The surface this binder covers is built largely from loops. A stretch rich in glycine and proline offers exposed backbone and small hydrophobic side chains, and beside it lies a patch of aromatic residues. The target is a protein from Phormidesmis annotated as a prokaryotic membrane lipoprotein lipid attachment site, and we may be looking at just one domain of it. Every structure and outcome here is a computed prediction, untested by experiment.

Here is the target: MSNSPRQMLLPLLIAITLAGCAGHPPEPPSVTETSAARADLADRVQFIENYVTFRRKYVKLDYDVMYQNNGGGLIPAPSDWDIRLIAEVPPAEIDDWVPVGADKIAVSQPEWLRELPGSIERNGITEWYRKSGTVVAIDRTRSIVAYWNTTMPE

And here is our starting minibinder, 85 residues long: MKKRVAIVIGYYPGAEDPYAKVYELNEEEGKWEEVFPVDVFSKEELLKKLRERYEIVDEEELDKIDEEEIYETYNVNGVYIVDVE

Here is the predicted structure of the unmutated complex.
Amino acid sequence: MSNSPRQMLLPLLIAITLAGCAGHPPEPPSVTETSAARADLADRVQFIENYVTFRRKYVKLDYDVMYQNNGGGLIPAPSDWDIRLIAEVPPAEIDDWVPVGADKIAVSQPEWLRELPGSIERNGITEWYRKSGTVVAIDRTRSIVAYWNTTMPE
Amino acid sequence: MKKRVAIVIGYYPGAEDPYAKVYELNEEEGKWEEVFPVDVFSKEELLKKLRERYEIVDEEELDKIDEEEIYETYNVNGVYIVDVE
């Protein structure tokens, strides 16, 4: 049985399209939260899925999420976010975290990765990718993904 | 009756395609209220929905929306204020 991101992304894309026909799904609320606020993996996954639409599997998950919902109120604007996570994932799914068309980049021990909560090992990750506001690092030996998706300028 | 809309172009986190959301200014309450989305942004679909809802749309401001640039620049954010009737 395949648990490929293409299969997971397809149901997500269909759900977004279908929700548009009856009204669009609401944007998630504004939040600033780390995984320290939630002890259970299932609670962490449920939380992060409100902000990252991949519907991925996680063995371990730590995050630091800032999301500013700018859609309803005094002045409408695109939402802003800074979504950071580190995770242990199934080895079969690790390549799916790399955005299509991403550039391979060189990165040395970034502060954002070091600052993420929890004990998931993050030293020595050497495979890094960037596409626009998204940075992804993968460690195939430990099956670790670090992910940073931000609307903020560097 | 003349009205003002805000067209907001953005992304959901992790999405490959941008959206557009159209808000209409509720002048009595001084608030912008979303009136419809375009869940996968297309200038053609945006214009179609605007023309279905409004008889007159200020085309000069809409001409500033560059669909190719929006798709080429992941996480591009834009707000376009358009007069309608």

At the outset, binder P13 rests against target Y51, Y67, W81 and I83, and its backbone hydrogen-bonds to T53. Binder V8, Y23, W32, N77 and V79 gather around target P76, A77 and P78, while binder K21 forms a salt bridge with target E27. Mutations are always in the binder, and we compare each variant with the best design so far, which I'll call the baseline.

We begin with N to R at position 75, a loop residue with no steady target contact. The predicted effect on binding is neutral, so the baseline stays. The arginine reaches target T151 and M152, but the cost of ordering such a flexible side chain may offset that gain.

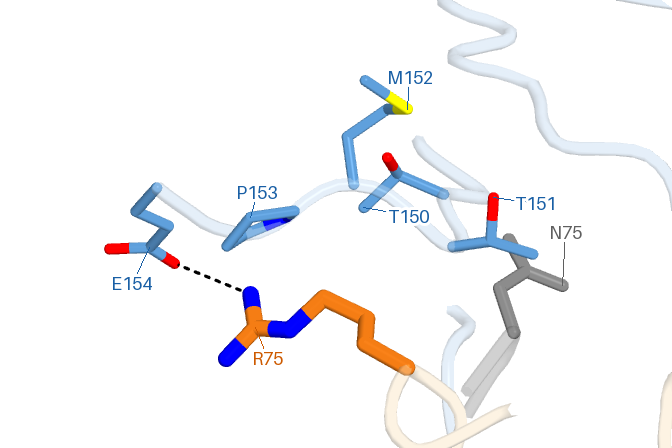
N to R at position 75 near target T151 and M152, with the old side chain gray, the new one orange and the target blue. Dashes in these pictures mark polar contacts in a single prediction; the discussion ignores those that don't recur across predictions.

Now pair N to R at position 75 with P to V at position 37, where the proline sits in a strand against target H24. Applied to the baseline, the pair is predicted to be binding-neutral, and we keep neither. Valine preserves the H24 contact, arginine touches target T151 and hydrogen-bonds to the M152 backbone, and binder Y11 meets target W81. Evidently, extra contacts need not make a better design.

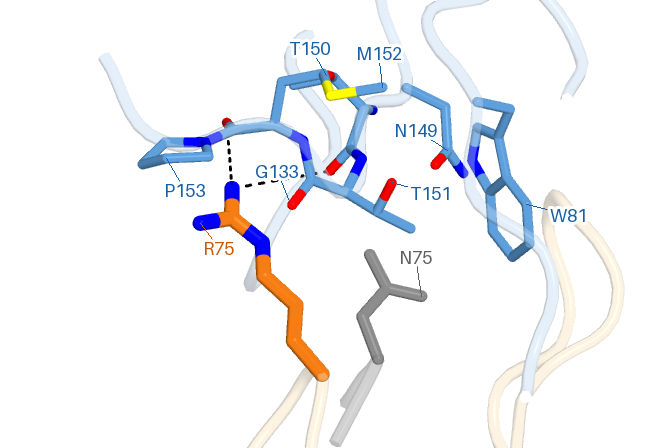
N to R at position 75 beside target T150, T151 and M152.

Next come Y to L at position 11, W to N at position 32, Y to P at position 74 and G to E at position 78. Binder Y11 and G78 only graze target W81 and P78, respectively, and binder Y74 rests on target S132. Binder W32 lies against target P76 and hydrogen-bonds to the L74 backbone. This set is likely an improvement in the model, and it becomes the baseline.

The new N32 keeps the P76 contact and hydrogen-bonds to the backbone of target G71 and G73. The other mutated positions keep their partners, while binder A6 and I81 gain target P76 and I75, respectively. A small amide plausibly suits exposed glycine backbone, though no mutation can take the credit alone.

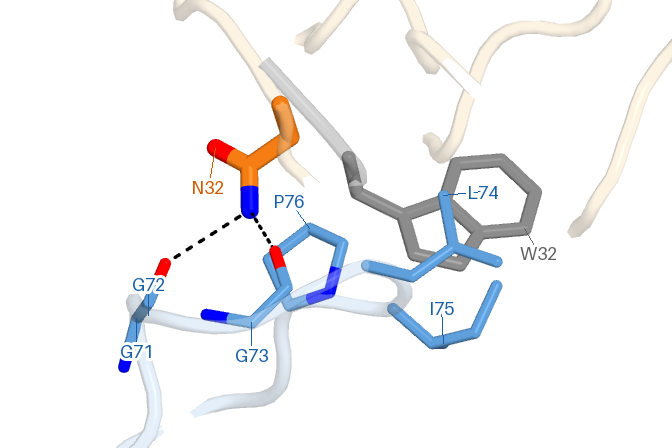
W to N at position 32 beside the target loop from G71 to P76.

Take G to M at position 30, a strand glycine that shares a backbone hydrogen bond with target L74. The predicted effect on binding is a large reduction, and we discard it. The model cannot place this binder reliably. Perhaps methionine disturbs the close backbone approach, but we have no structure to confirm that.

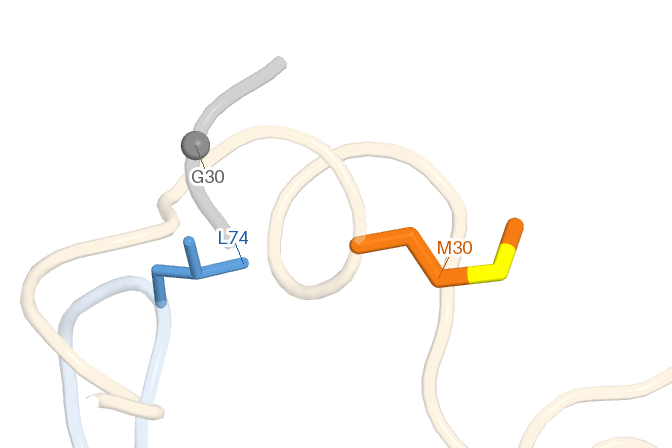
G to M at position 30 near target L74.

Then we try K to Y at position 31 with E to L at position 78. The lysine brushes target G73 and L74, and the glutamate brushes P78. The pair is predicted to disfavor binding, so the baseline holds. No dependable complex emerges; these peripheral positions may prefer charged side chains that stay in water.

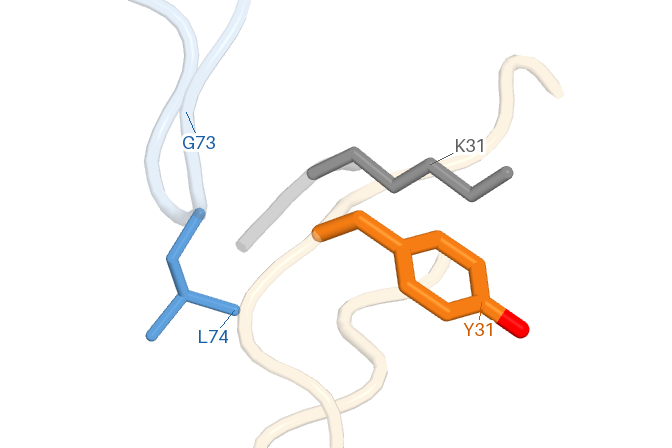
K to Y at position 31 near target G73 and L74.

Consider P to T at position 13 with E to N at position 27. The proline nestles among target Y51, V52, W81 and I83, with backbone hydrogen bonds to T53, and binder E27 leans on target L74. This is likely a major setback for predicted binding, and we drop it. The binder's placement becomes uncertain. Proline stiffens a loop and fits well against aromatic rings, so its loss is a reasonable suspect, though not an isolated one.

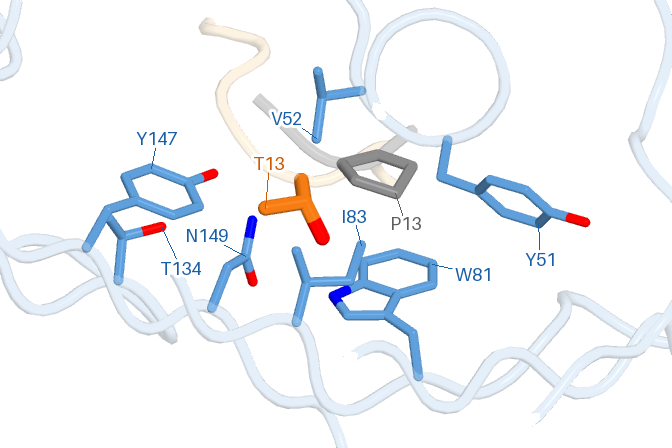
P to T at position 13 among target Y51, V52, W81 and I83.

Now we have N to S at position 32 and N to P at position 75. Binder N32 bonds to the backbone of target G71 and G73, and in this baseline N75 bonds to the T150 backbone and touches T151. The computed effect on binding is a reduction, and both asparagines stay. There is no trustworthy structure to inspect, but serine has less reach and proline cannot donate a hydrogen bond.

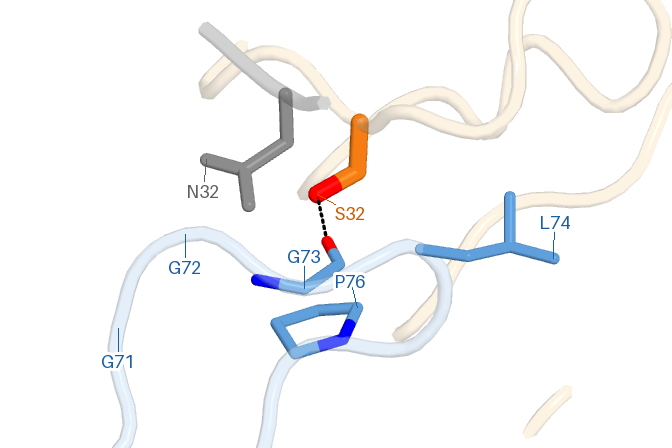
N to S at position 32 beside target G71, G73 and P76.

The next variant combines Y to F at position 23, E to R at position 27, K to L at position 31 and N to Q at position 77. The old residues touch target P76, L74, the G73–L74 edge and P78, respectively. Together, the mutations are predicted to strongly disfavor binding, and none is kept. The model settles on no clear arrangement, so we cannot separate the charge changes from the subtler substitutions.

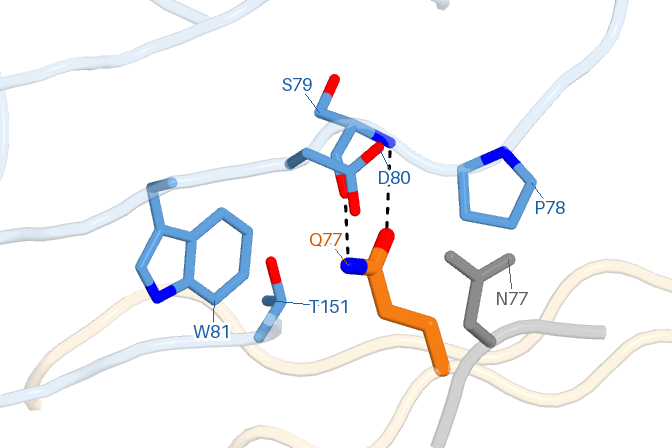
N to Q at position 77 near target P78, D80 and T151.

We turn to G to E at position 30 with P to V at position 37. The glycine has its backbone bond to target L74, while the proline by now has no steady partner. The pair is likely a large improvement in predicted binding, and it becomes the baseline. Yet E30 merely skims target G73 and L74, and V37 makes no steady contact, so the contacts don't explain it. Valine may suit the strand better, although it brought no gain alongside R75 earlier. Position 30 evidently has room for a side chain, so methionine's trouble was probably more than size.

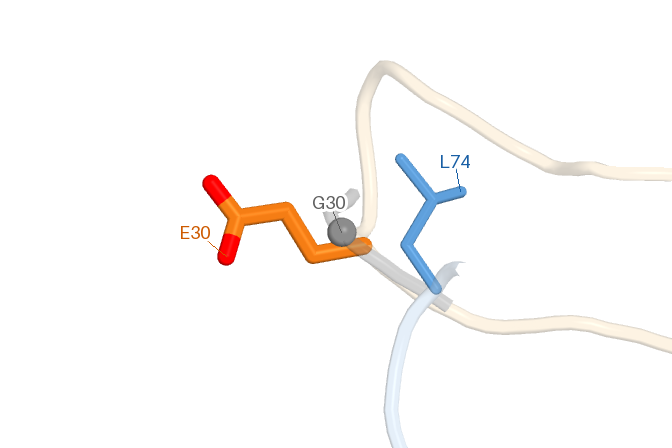
G to E at position 30 near target L74.

Next are K to H at position 31, on the fringe of target G73 and L74, and E to A at position 78, on the fringe of P78. The predicted effect on binding is a reduction, so we keep the baseline. The same faint contacts remain and explain little. Once again, removing these two charges goes with a poorer result.

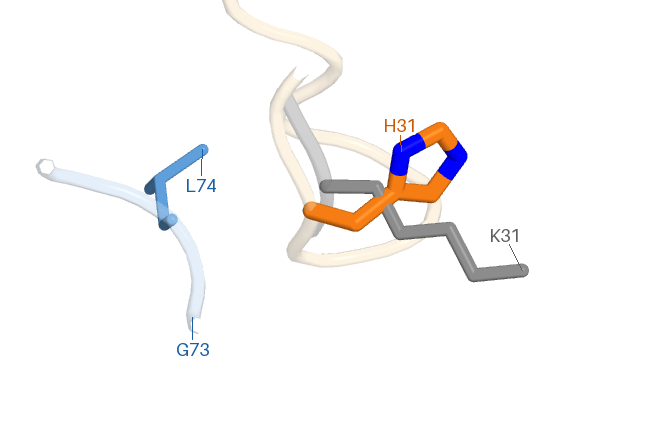
K to H at position 31 near target G73 and L74.

Try L to V at position 25 with N to M at position 77, where the old residues lie against target L74 and P78, respectively. The model says this strongly disfavors binding, and we set it aside. Valine adds target I75 and methionine adds T151, but binder N75 loses its own T151 contact. The longer methionine may be displacing its neighbor.

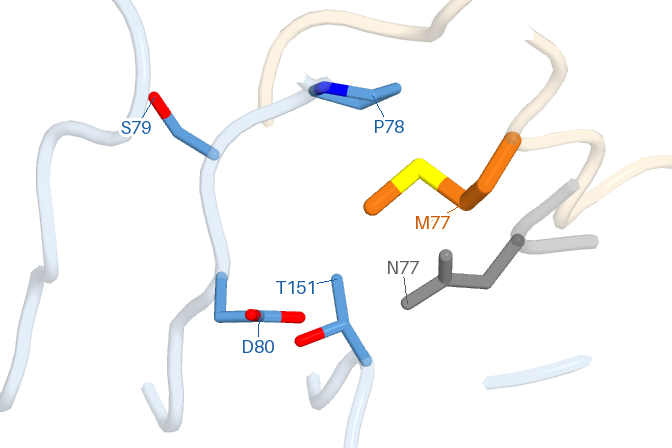
N to M at position 77 near target P78 and T151.

Now take E to S at position 16, which grazes target V100, and K to A at position 21, which forms the salt bridge with target E27. This is likely a severe setback in the model, and the baseline stands. No convincing complex is found. Alanine cannot pair with a carboxylate, making the salt bridge the more obvious suspect.

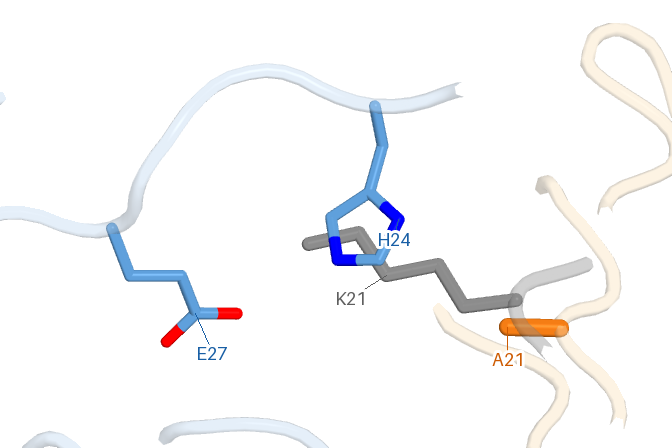
K to A at position 21 near target H24 and E27.

Another variant brings A to S at position 15, N to S at position 32, N to P at position 75 and V to I at position 79. Binder A15 bonds through its backbone to target T53, the asparagines hold the target backbone at G71, G73 and T150, and V79 touches A77. The predicted effect on binding is a large reduction, so none carries forward.

Binder S15 keeps T53 and I79 adds target P78, but S32 bonds to target L74 instead, and P75 makes only glancing contacts. Elsewhere, new contacts with target V100 and I75 come with losses at binder V8, P74 and I81. Giving up the asparagines' hydrogen bonds may loosen the whole fit.

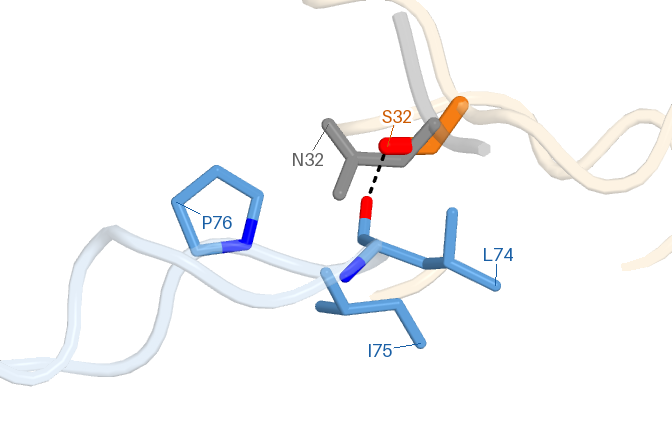
N to S at position 32 beside target L74, I75 and P76.

Then comes V to E at position 40, a loop residue with no steady target contact. This is predicted to favor binding, and it becomes the baseline. The glutamate has no steady partner either, so any benefit is presumably indirect, perhaps from making the loop more comfortable in water.

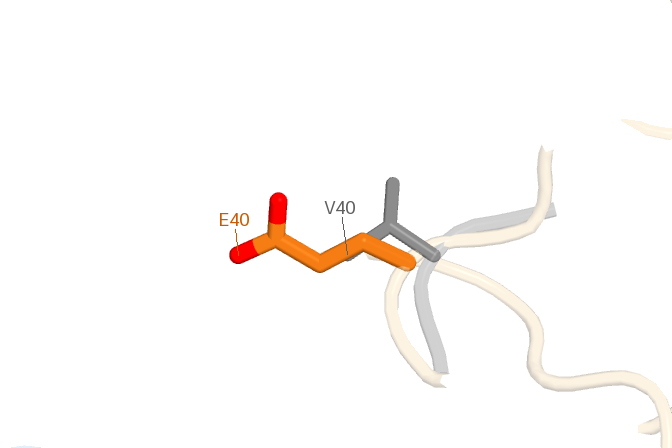
V to E at position 40, with no target residue close enough to draw.

Now combine L to I at position 25, K to W at position 31, N to S at position 32 and N to H at position 75. Binder L25 contacts target L74 and I75, K31 brushes G73 and L74, and the asparagines make their backbone bonds to G71, G73 and T150. The set is likely a major setback for modelled binding, and we leave it. The docking is too uncertain to read, though once more both asparagines are gone.

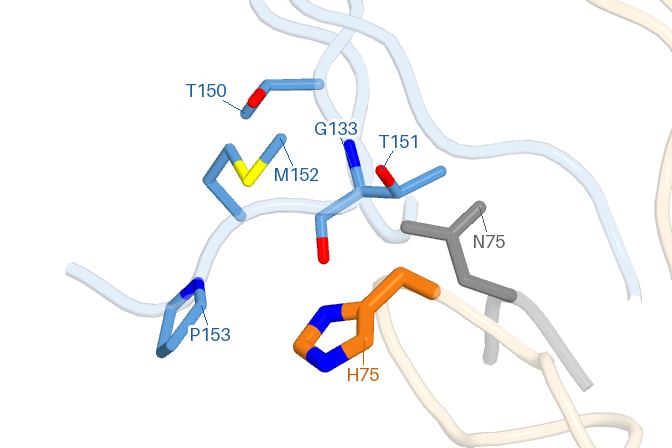
N to H at position 75 near target T150, T151 and M152.

We return to N to R at position 75 alone, with the asparagine now bonded to the target T150 backbone and touching T151. The predicted effect on binding is a reduction, so the asparagine stays. Arginine keeps T151 but loses the hydrogen bond, and binder P74 loses target S132. This mutation was probably neutral earlier because the asparagine then had no steady contact to give up.

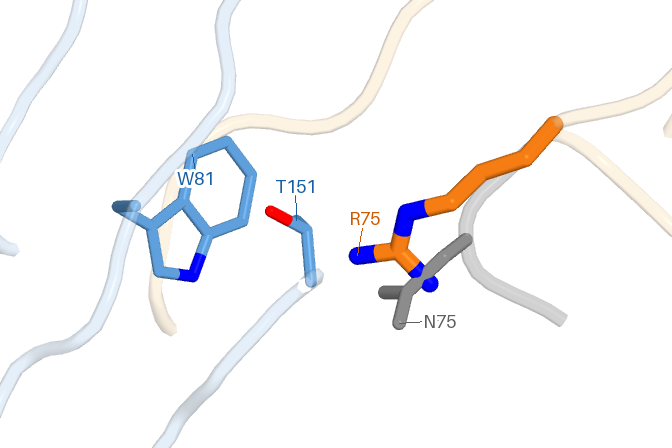
N to R at position 75 near target W81 and T151.

The best design overall is therefore the variant that introduced E40. It also carries L11, E30, N32, V37, P74 and E78, and it is predicted to bind far better than the start, with a confidently modelled interface.

Here is its sequence: MKKRVAIVIGLYPGAEDPYAKVYELNEEEEKNEEVFVVDEFSKEELLKKLRERYEIVDEEELDKIDEEEIYETPNVNEVYIVDVE

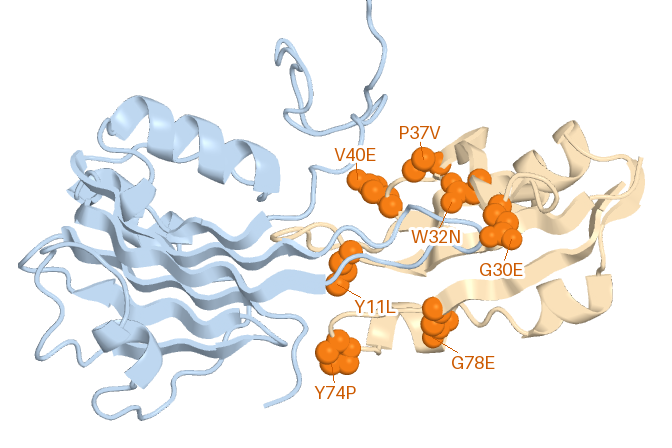
The whole final complex, with the target pale blue, the binder pale orange and the side chains changed from the start as orange spheres.

So what does this target want? The predictions favor a proline at binder position 13 against the aromatic patch, with backbone at positions 13 to 15 bonding to target T53. They favor hydrophobic side chains at binder positions 6, 8, 23, 25, 79 and 81 around target L74 to P78. They also favor asparagines at positions 32 and 75 to meet exposed target backbone, another at 77 against target P78, and a lysine at 21 opposite target E27.

Around the edges, the predictions favor glutamate at binder position 40, glutamate at 30 together with valine at 37, and keeping K31 and E78 charged. Many of these preferences come from combined mutations and remain tentative. What they argue against is methionine at position 30, hydrophobic replacements for those peripheral charges, and trading a well-placed hydrogen bond for a longer side chain.